# Designing a minibinder for a PEP-CTERM sorting domain-containing protein

The target is a PEP-CTERM sorting domain-containing protein from Phycisphaerales.

Target sequence: MNTFQTASCATLALGVSAGTASAQTWPQVDGPMEHVMISFDGTAVTSHADFASPPEMKNYGESYTPPADVLDGKFYSSQFGFLADGFISLDAGTAIWIEMTSATPGLEVYEGGMRMMRDMHTYAPIFGTDGSDTTWKWNGMMHHPWFAATNPGNYSADFNIYIGDEITGAALSGYVPSTVTLEWVTVPAPTSASILGLGGLVGMRRRRH

Starting binder, 73 residues: MIELRDAFRDTARMMISYYRANPGNKEIERDMADYVAFLKKRGLFDMEPSDLLKMTEEEIEELIEEIMEKFAA

Backbone model:
């Protein structure tokens, strides 16, 4: 007696259960990478960001898979990132820290990483967002935070990049820090406006009757 | 003395490995092109991103170490 493949029914049931899981939706990684280049010569931190125009924060009107749902319905960009410009050698017990020392009200920042791996980011609040520390320890890897805002407008933030105690982040004497200013502008996502414009023209013609 | 060179190597390895694992993904292709442009500007790379898709894992690791050696020089 051959068994009818009841495993096929169980497999279909498991497939249906898997099919009821929400499709994952991760934040968009639009626009080119724009790096804050960081170097250290043993005494002084040097940094610069060479962007031709402020990166655009876009609101796609989307809801995202947790923990990325901190970006739901917001203008955001991950274009800026921190990148080592050369090899960095640190004294024992020290680390490179980054502090957001000022920002346009309403700017939010969430922990990212490499943009390619957005489904593995923590999206934890950083740089003062949600009462988080304004200082953040940089481990030397390329890191693109998620910069976000609920309200449209122009945004800027000042960062201080410094040598601090590897545990506490307290700035250490005998080193020279570096500062950099980053800027953003909010724009609507371009795809929605284009589709609505074309659809509206066709609809108006038909309404004459 | 703590060296952050492992972070640079890990960045390069992860960028290249993720690119090779996801052929045809336009977002990944753009980010890889941007990263390659950075490496080329520094004299660390002289290939095109598409050349990375034709290499073995062993060849990729050798390439990464060549980049590291050039960066140290």

All structures and outcomes here are computational predictions, untested by experiment.

## The binder's N-terminus and helix 1

Step 1 makes two substitutions in the starting binder, p.Met1Lys and p.Tyr18Phe. Met1 rests against target Ser89, while Tyr18 contacts target Met116 and Met117 and hydrogen-bonds to the Met116 backbone. The predicted call: no real difference, so the starting design remains the current lead. Lys1 forms a salt bridge with target Asp91, and Phe18 keeps both methionine contacts without the hydrogen bond. Either both changes matter little or they offset each other.

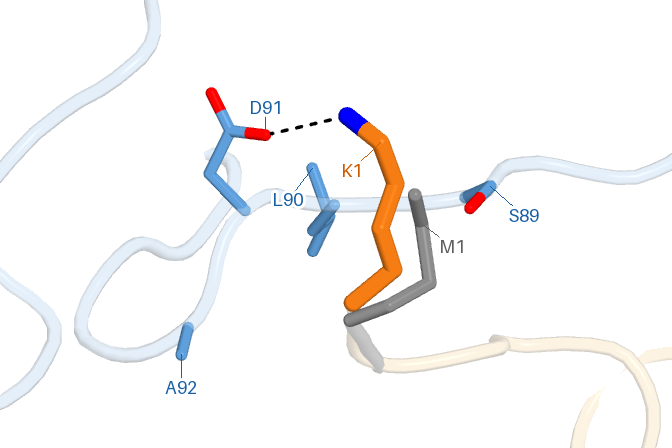
Binder p.Met1Lys near target Ser89, Leu90 and Asp91, with the old side chain gray, the new one orange and target residues blue. Here and below, any dashes link polar atoms that lie close in one sampled model; the text follows the consensus of the predictions, so the two can differ.

## Helix 2 and the flanking contacts

Step 2 combines p.Glu27Thr and p.Ala72Thr. Glu27, in helix 2, touches target Val29 and forms a salt bridge with target Arg118; Ala72, in helix 4, meets target Phe87. Following these substitutions, the modelled complex shows impaired binding. The threonines keep the Val29 and Phe87 contacts, but the salt bridge disappears, a plausible cost of removing the negative charge.

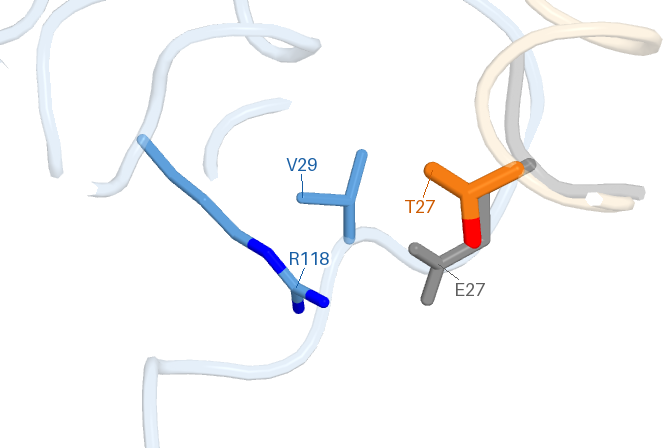
Binder p.Glu27Thr beside target Val29 and Arg118.

Step 3 tries p.Asp31His and p.Phe38Met, both in helix 2. Asp31 lies against target Met33 and pairs with target Arg115, while Phe38 covers target Met37 and Leu83. Predicted affinity after this pair: greatly reduced. The binder cannot be placed reliably, so there are no new contacts to interpret. Losing the carboxylate opposite Arg115 is one possible cause.

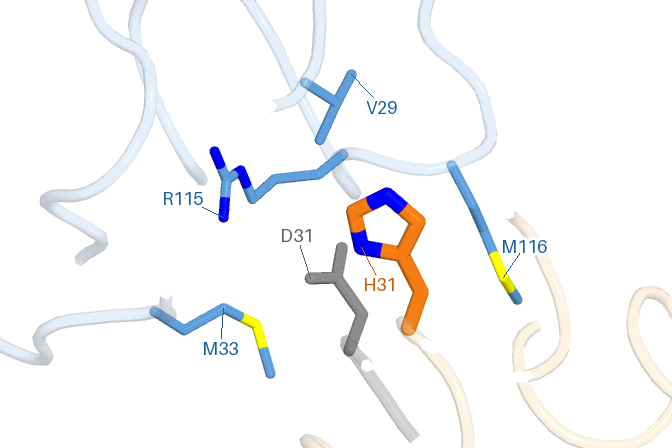
Binder p.Asp31His with target Met33 and Arg115.

Step 4 introduces p.Arg30Asn and p.Phe38Lys. Arg30 hydrogen-bonds to the backbone of target Val29 and Gly31, despite lying near the like-charged target Arg115, and Phe38 sits on the target's Met37–Leu83 patch. The binder is expected to lose affinity relative to the current lead. Asn30 makes no lasting contact. Lys38 hydrogen-bonds to target His35 and keeps Leu83, but leaves Met37. Asparagine may be too short, and lysine too polar for this patch.

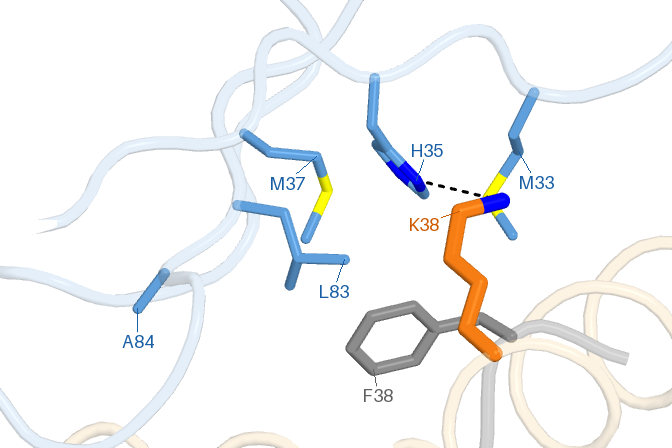
Binder p.Phe38Lys among target His35, Met37 and Leu83.

Step 5 pairs p.Phe38Lys with p.Ala7Tyr in helix 1. Ala7 fits against target Gly140 and Met141, and Phe38 against target Met37 and Leu83. The predicted outcome is a destabilized complex. Tyr7 reaches target Ile88, Asn139 and Gly140 but loses Met141, while Lys38 touches only target His35. The lysine's hydrogen bond seems a poor exchange for hydrophobic burial, though the tyrosine may share the blame.

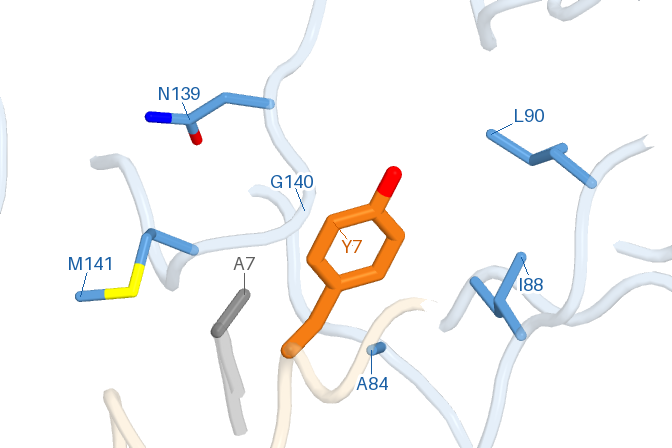
Binder p.Ala7Tyr near target Ile88, Asn139, Gly140 and Met141.

Step 6 makes p.Arg30Glu and p.Asp31Tyr, replacing the residues that bond to the target's Val29 and Gly31 backbone and to its Arg115. Predicted binding is far worse than that of the current lead, and no dependable binding mode emerges. Although glutamate could complement Arg115, it cannot donate arginine's hydrogen bonds, and tyrosine removes the existing salt bridge.

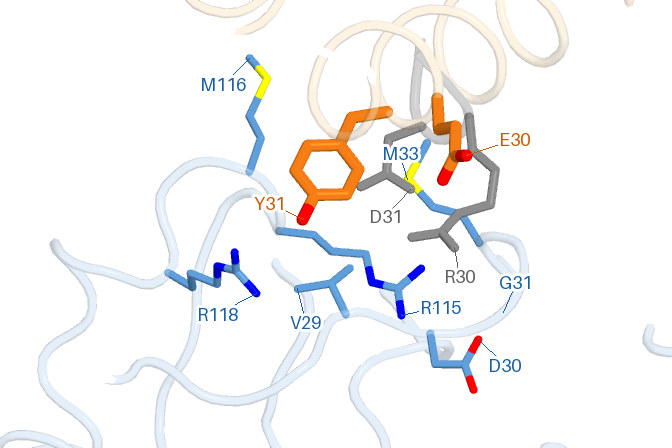
Binder p.Arg30Glu and p.Asp31Tyr near target Val29, Gly31, Met33 and Arg115.

## Around target Gly140 and Met141

Step 7 tests p.Met1Phe and p.Ala7Leu. Met1 contacts target Ser89, and Ala7 lies close against target Gly140 and Met141. The computed call: much worse. Phe1 only grazes target Leu90, Leu7 contacts target Asn139 and Met141, and binder Thr11 loses its hydrogen bond to the target Met142 backbone. The extra bulk may displace helix 1.

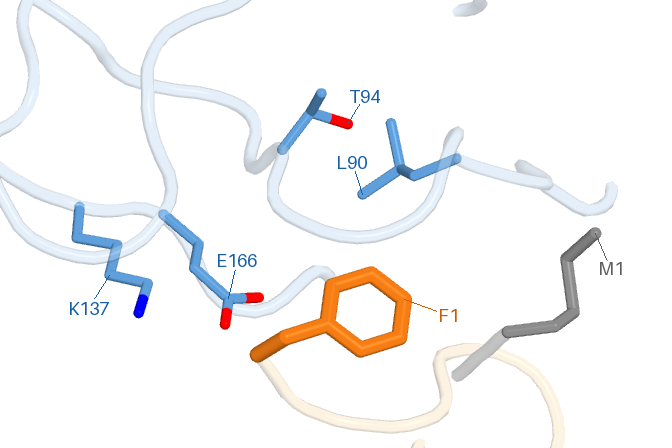
Binder p.Met1Phe near target Leu90, Thr94 and Lys137, with the old binder superimposed on the new pose.

Step 8 combines p.Ala7Val, facing target Gly140 and Met141, with p.Glu27Met, replacing the partner of target Arg118. Following this pair, the complex is predicted to bind less well. Val7 keeps alanine's contacts, and Met27 touches target Val29, Met116 and Arg118 without a salt bridge. Binder Tyr18 gains a hydrogen bond to target Asp119, but binder Asp10 and Thr11 lose hold of target Met141 and Met142. The new contacts apparently do not repay these losses.

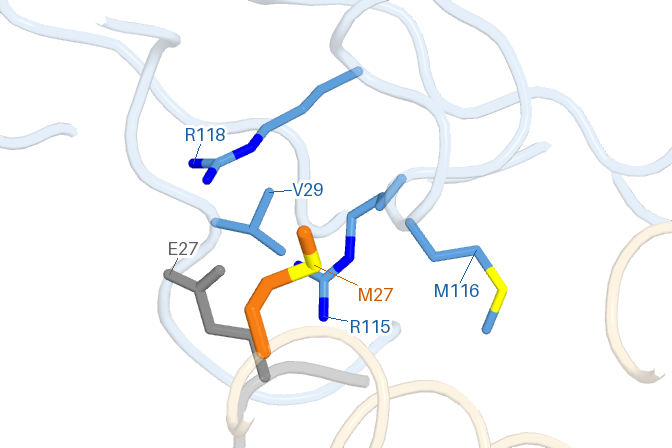
Binder p.Glu27Met among target Val29, Met116 and Arg118.

## The target's methionines and its Phe87 loop

Step 9 makes p.Glu27Ala and p.Phe38Met. Glu27 pairs with target Arg118, and Phe38 spans target Met37 and Leu83. Expected affinity: reduced. Ala27 scarcely reaches target Val29, and Met38 retains only Leu83. Since p.Phe38Met also appears in step 3, the larger loss there suggests that Asp31 is more sensitive than Glu27.

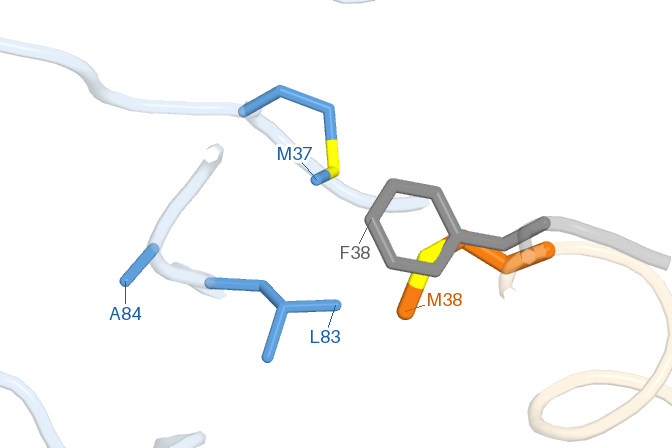
Binder p.Phe38Met against target Met37, Leu83 and Ala84.

Step 10 introduces p.Ala7Gly and p.Met14Glu in helix 1. Ala7 meets target Gly140 and Met141, while Met14 nestles against target Met114 and Met117. The binder is predicted to lose affinity against the current lead. Gly7 merely brushes the target, Glu14 keeps only Met114, and binder Phe8 leaves target Phe87. Glycine may loosen the helix, and a charge probably suits the methionine surface poorly.

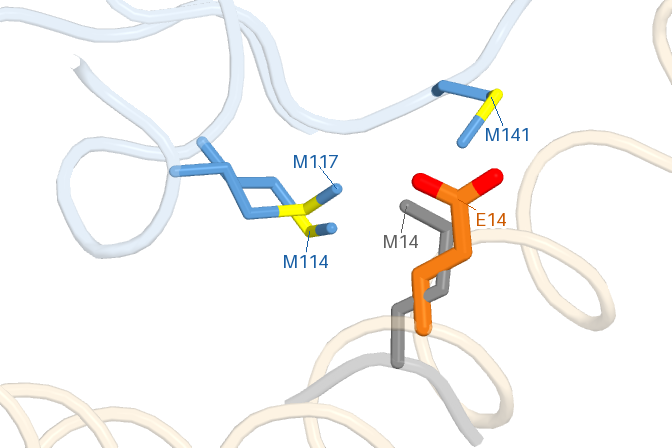
Binder p.Met14Glu near target Met114, Met117 and Met141.

Step 11 tries p.Leu4Glu and p.Asp10Glu, also in helix 1. Leu4 contacts target Ile88 and Leu90 and shares a backbone hydrogen bond with Ile88; Asp10 touches target Met141. The computed outcome is a less stable complex. Glu4 still touches Ile88 but loses Leu90 and the hydrogen bond, and Glu10 hardly meets Met141. Placing a carboxylate among hydrophobic side chains is the likelier problem.

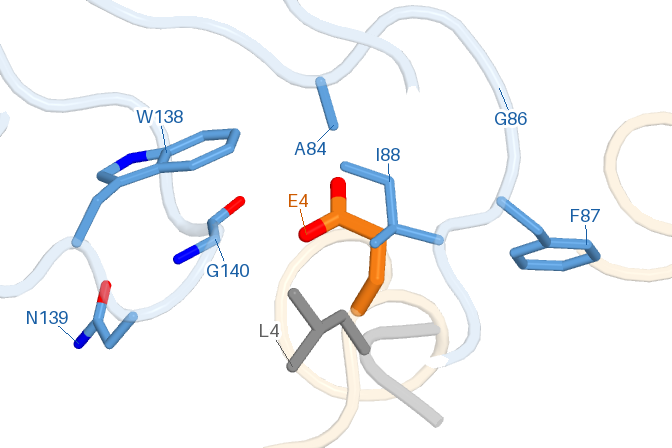
Binder p.Leu4Glu near target Phe87, Ile88 and Trp138.

Step 12 pairs p.Asp31Asn with p.Ala72Tyr. Asp31 is the partner of target Arg115, and Ala72 adjoins target Phe87. Predicted binding falls far below that of the current lead, with no trustworthy placement of the binder. Asparagine keeps roughly aspartate's shape, which points to the lost charge, although the bulky Tyr72 could also contribute. None of the substitutions so far is carried forward.

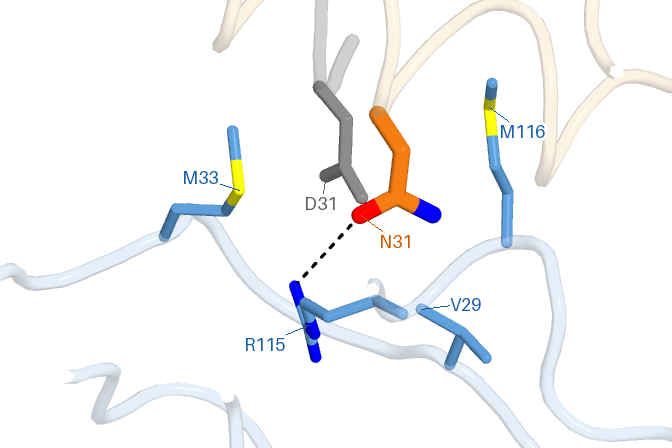
Binder p.Asp31Asn beside target Met33 and Arg115.

Step 13 makes p.Leu4Met and p.Asp34Val. Leu4 lies against target Ile88 and Leu90; Asp34, in helix 2, touches target Pro32 and hydrogen-bonds to the target Met33 backbone. The predicted call: better, and this design becomes the current lead. Met4 keeps leucine's contacts and extends to target Ile96, Trp138, Asn139 and Gly140. Val34 rests on Met33, whose backbone now bonds to binder Asp31. Improved hydrophobic fit at either site could explain the gain.

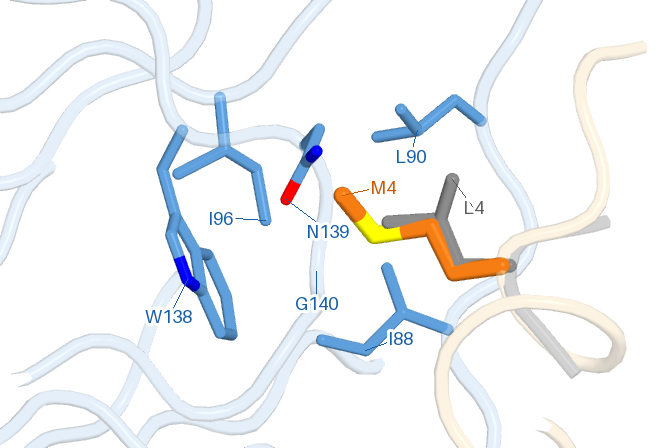
Binder p.Leu4Met among target Ile88, Leu90, Ile96 and Trp138.

Step 14 adds p.Ala7Glu and p.Met14Phe to the new lead. Ala7 faces target Gly140 and Met141, and Met14 meets the methionine cluster around target Met114. Following these changes, the complex shows severely impaired predicted binding, and both are discarded. The binder's position is too uncertain to assign contacts. A long charged side chain at 7 or a rigid ring at 14 may not fit.

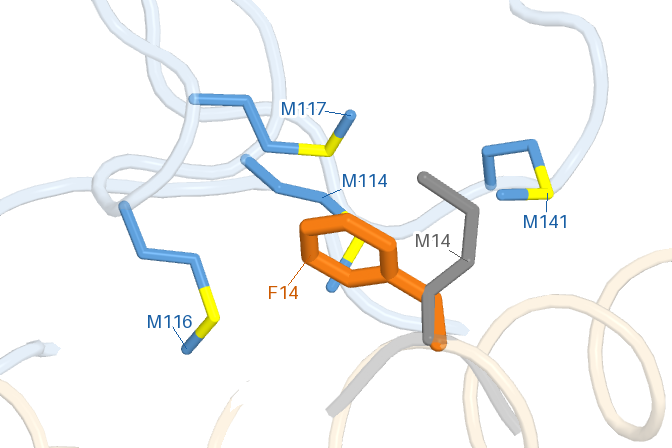
Binder p.Met14Phe near target Met114, Met117 and Met141, with the variant superimposed on the earlier design's pose.

Step 15 tests p.Phe8Gln in helix 1 and p.Phe71Ile in helix 4. Both phenylalanines contact target Phe87, and Phe71 also touches target Gly86. Predicted affinity: improved over the current lead, so both substitutions are kept. Gln8 meets target Ala84 and hydrogen-bonds to the Gly86 backbone. Ile71 preserves the Gly86 and Phe87 contacts, while binder Met68 loses Phe87. The new hydrogen bond or reduced crowding may help, but the effects cannot be separated.

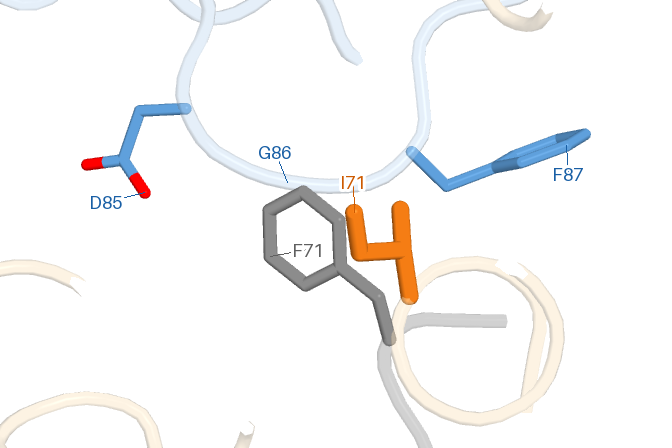
Binder p.Phe71Ile against target Asp85, Gly86 and Phe87.

## The whole interface

The best design overall carries p.Leu4Met, p.Phe8Gln, p.Asp34Val and p.Phe71Ile. It is predicted to bind far better than the starting binder, with a confidently modelled interface.

Final sequence: MIEMRDAQRDTARMMISYYRANPGNKEIERDMAVYVAFLKKRGLFDMEPSDLLKMTEEEIEELIEEIMEKIAA

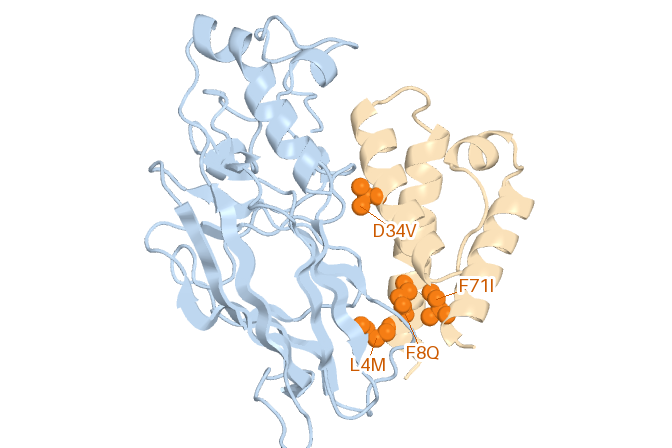
The final complex, with the target pale blue, the binder pale orange and side chains that differ from the start as orange spheres.

Every step changes two residues, so preferences at single positions remain inferences.

Along helix 1, the predictions favor flexible hydrophobic side chains. Binder Met4 contacts target Ile88, Leu90 and Gly140 in the final model, a shorter reach than in step 13, while binder Met14 and Met15 meet the cluster around target Met114. Alanine is preferred at position 7, where larger residues and glycine all accompany predicted losses. Binder Gln8 and Thr11 supply hydrogen bonds to the backbone of target Gly86 and Met142.

Along helix 2, the predictions favor acidic residues opposite the target's arginines: Asp31 for Arg115 above all, and Glu27 for Arg118. Binder Arg30 bonds to the target backbone, Val34 rests on target Met33, and the Phe38 ring covers target Met37 and Leu83. In helix 4, Ile71 and a small Ala72 suit target Phe87.

The changes to avoid, according to these predictions, are removing the charge at 27 or 31, replacing Ala7 or Arg30, adding a ring at 14, and putting a charge at the hydrophobic positions 4, 14 or 38.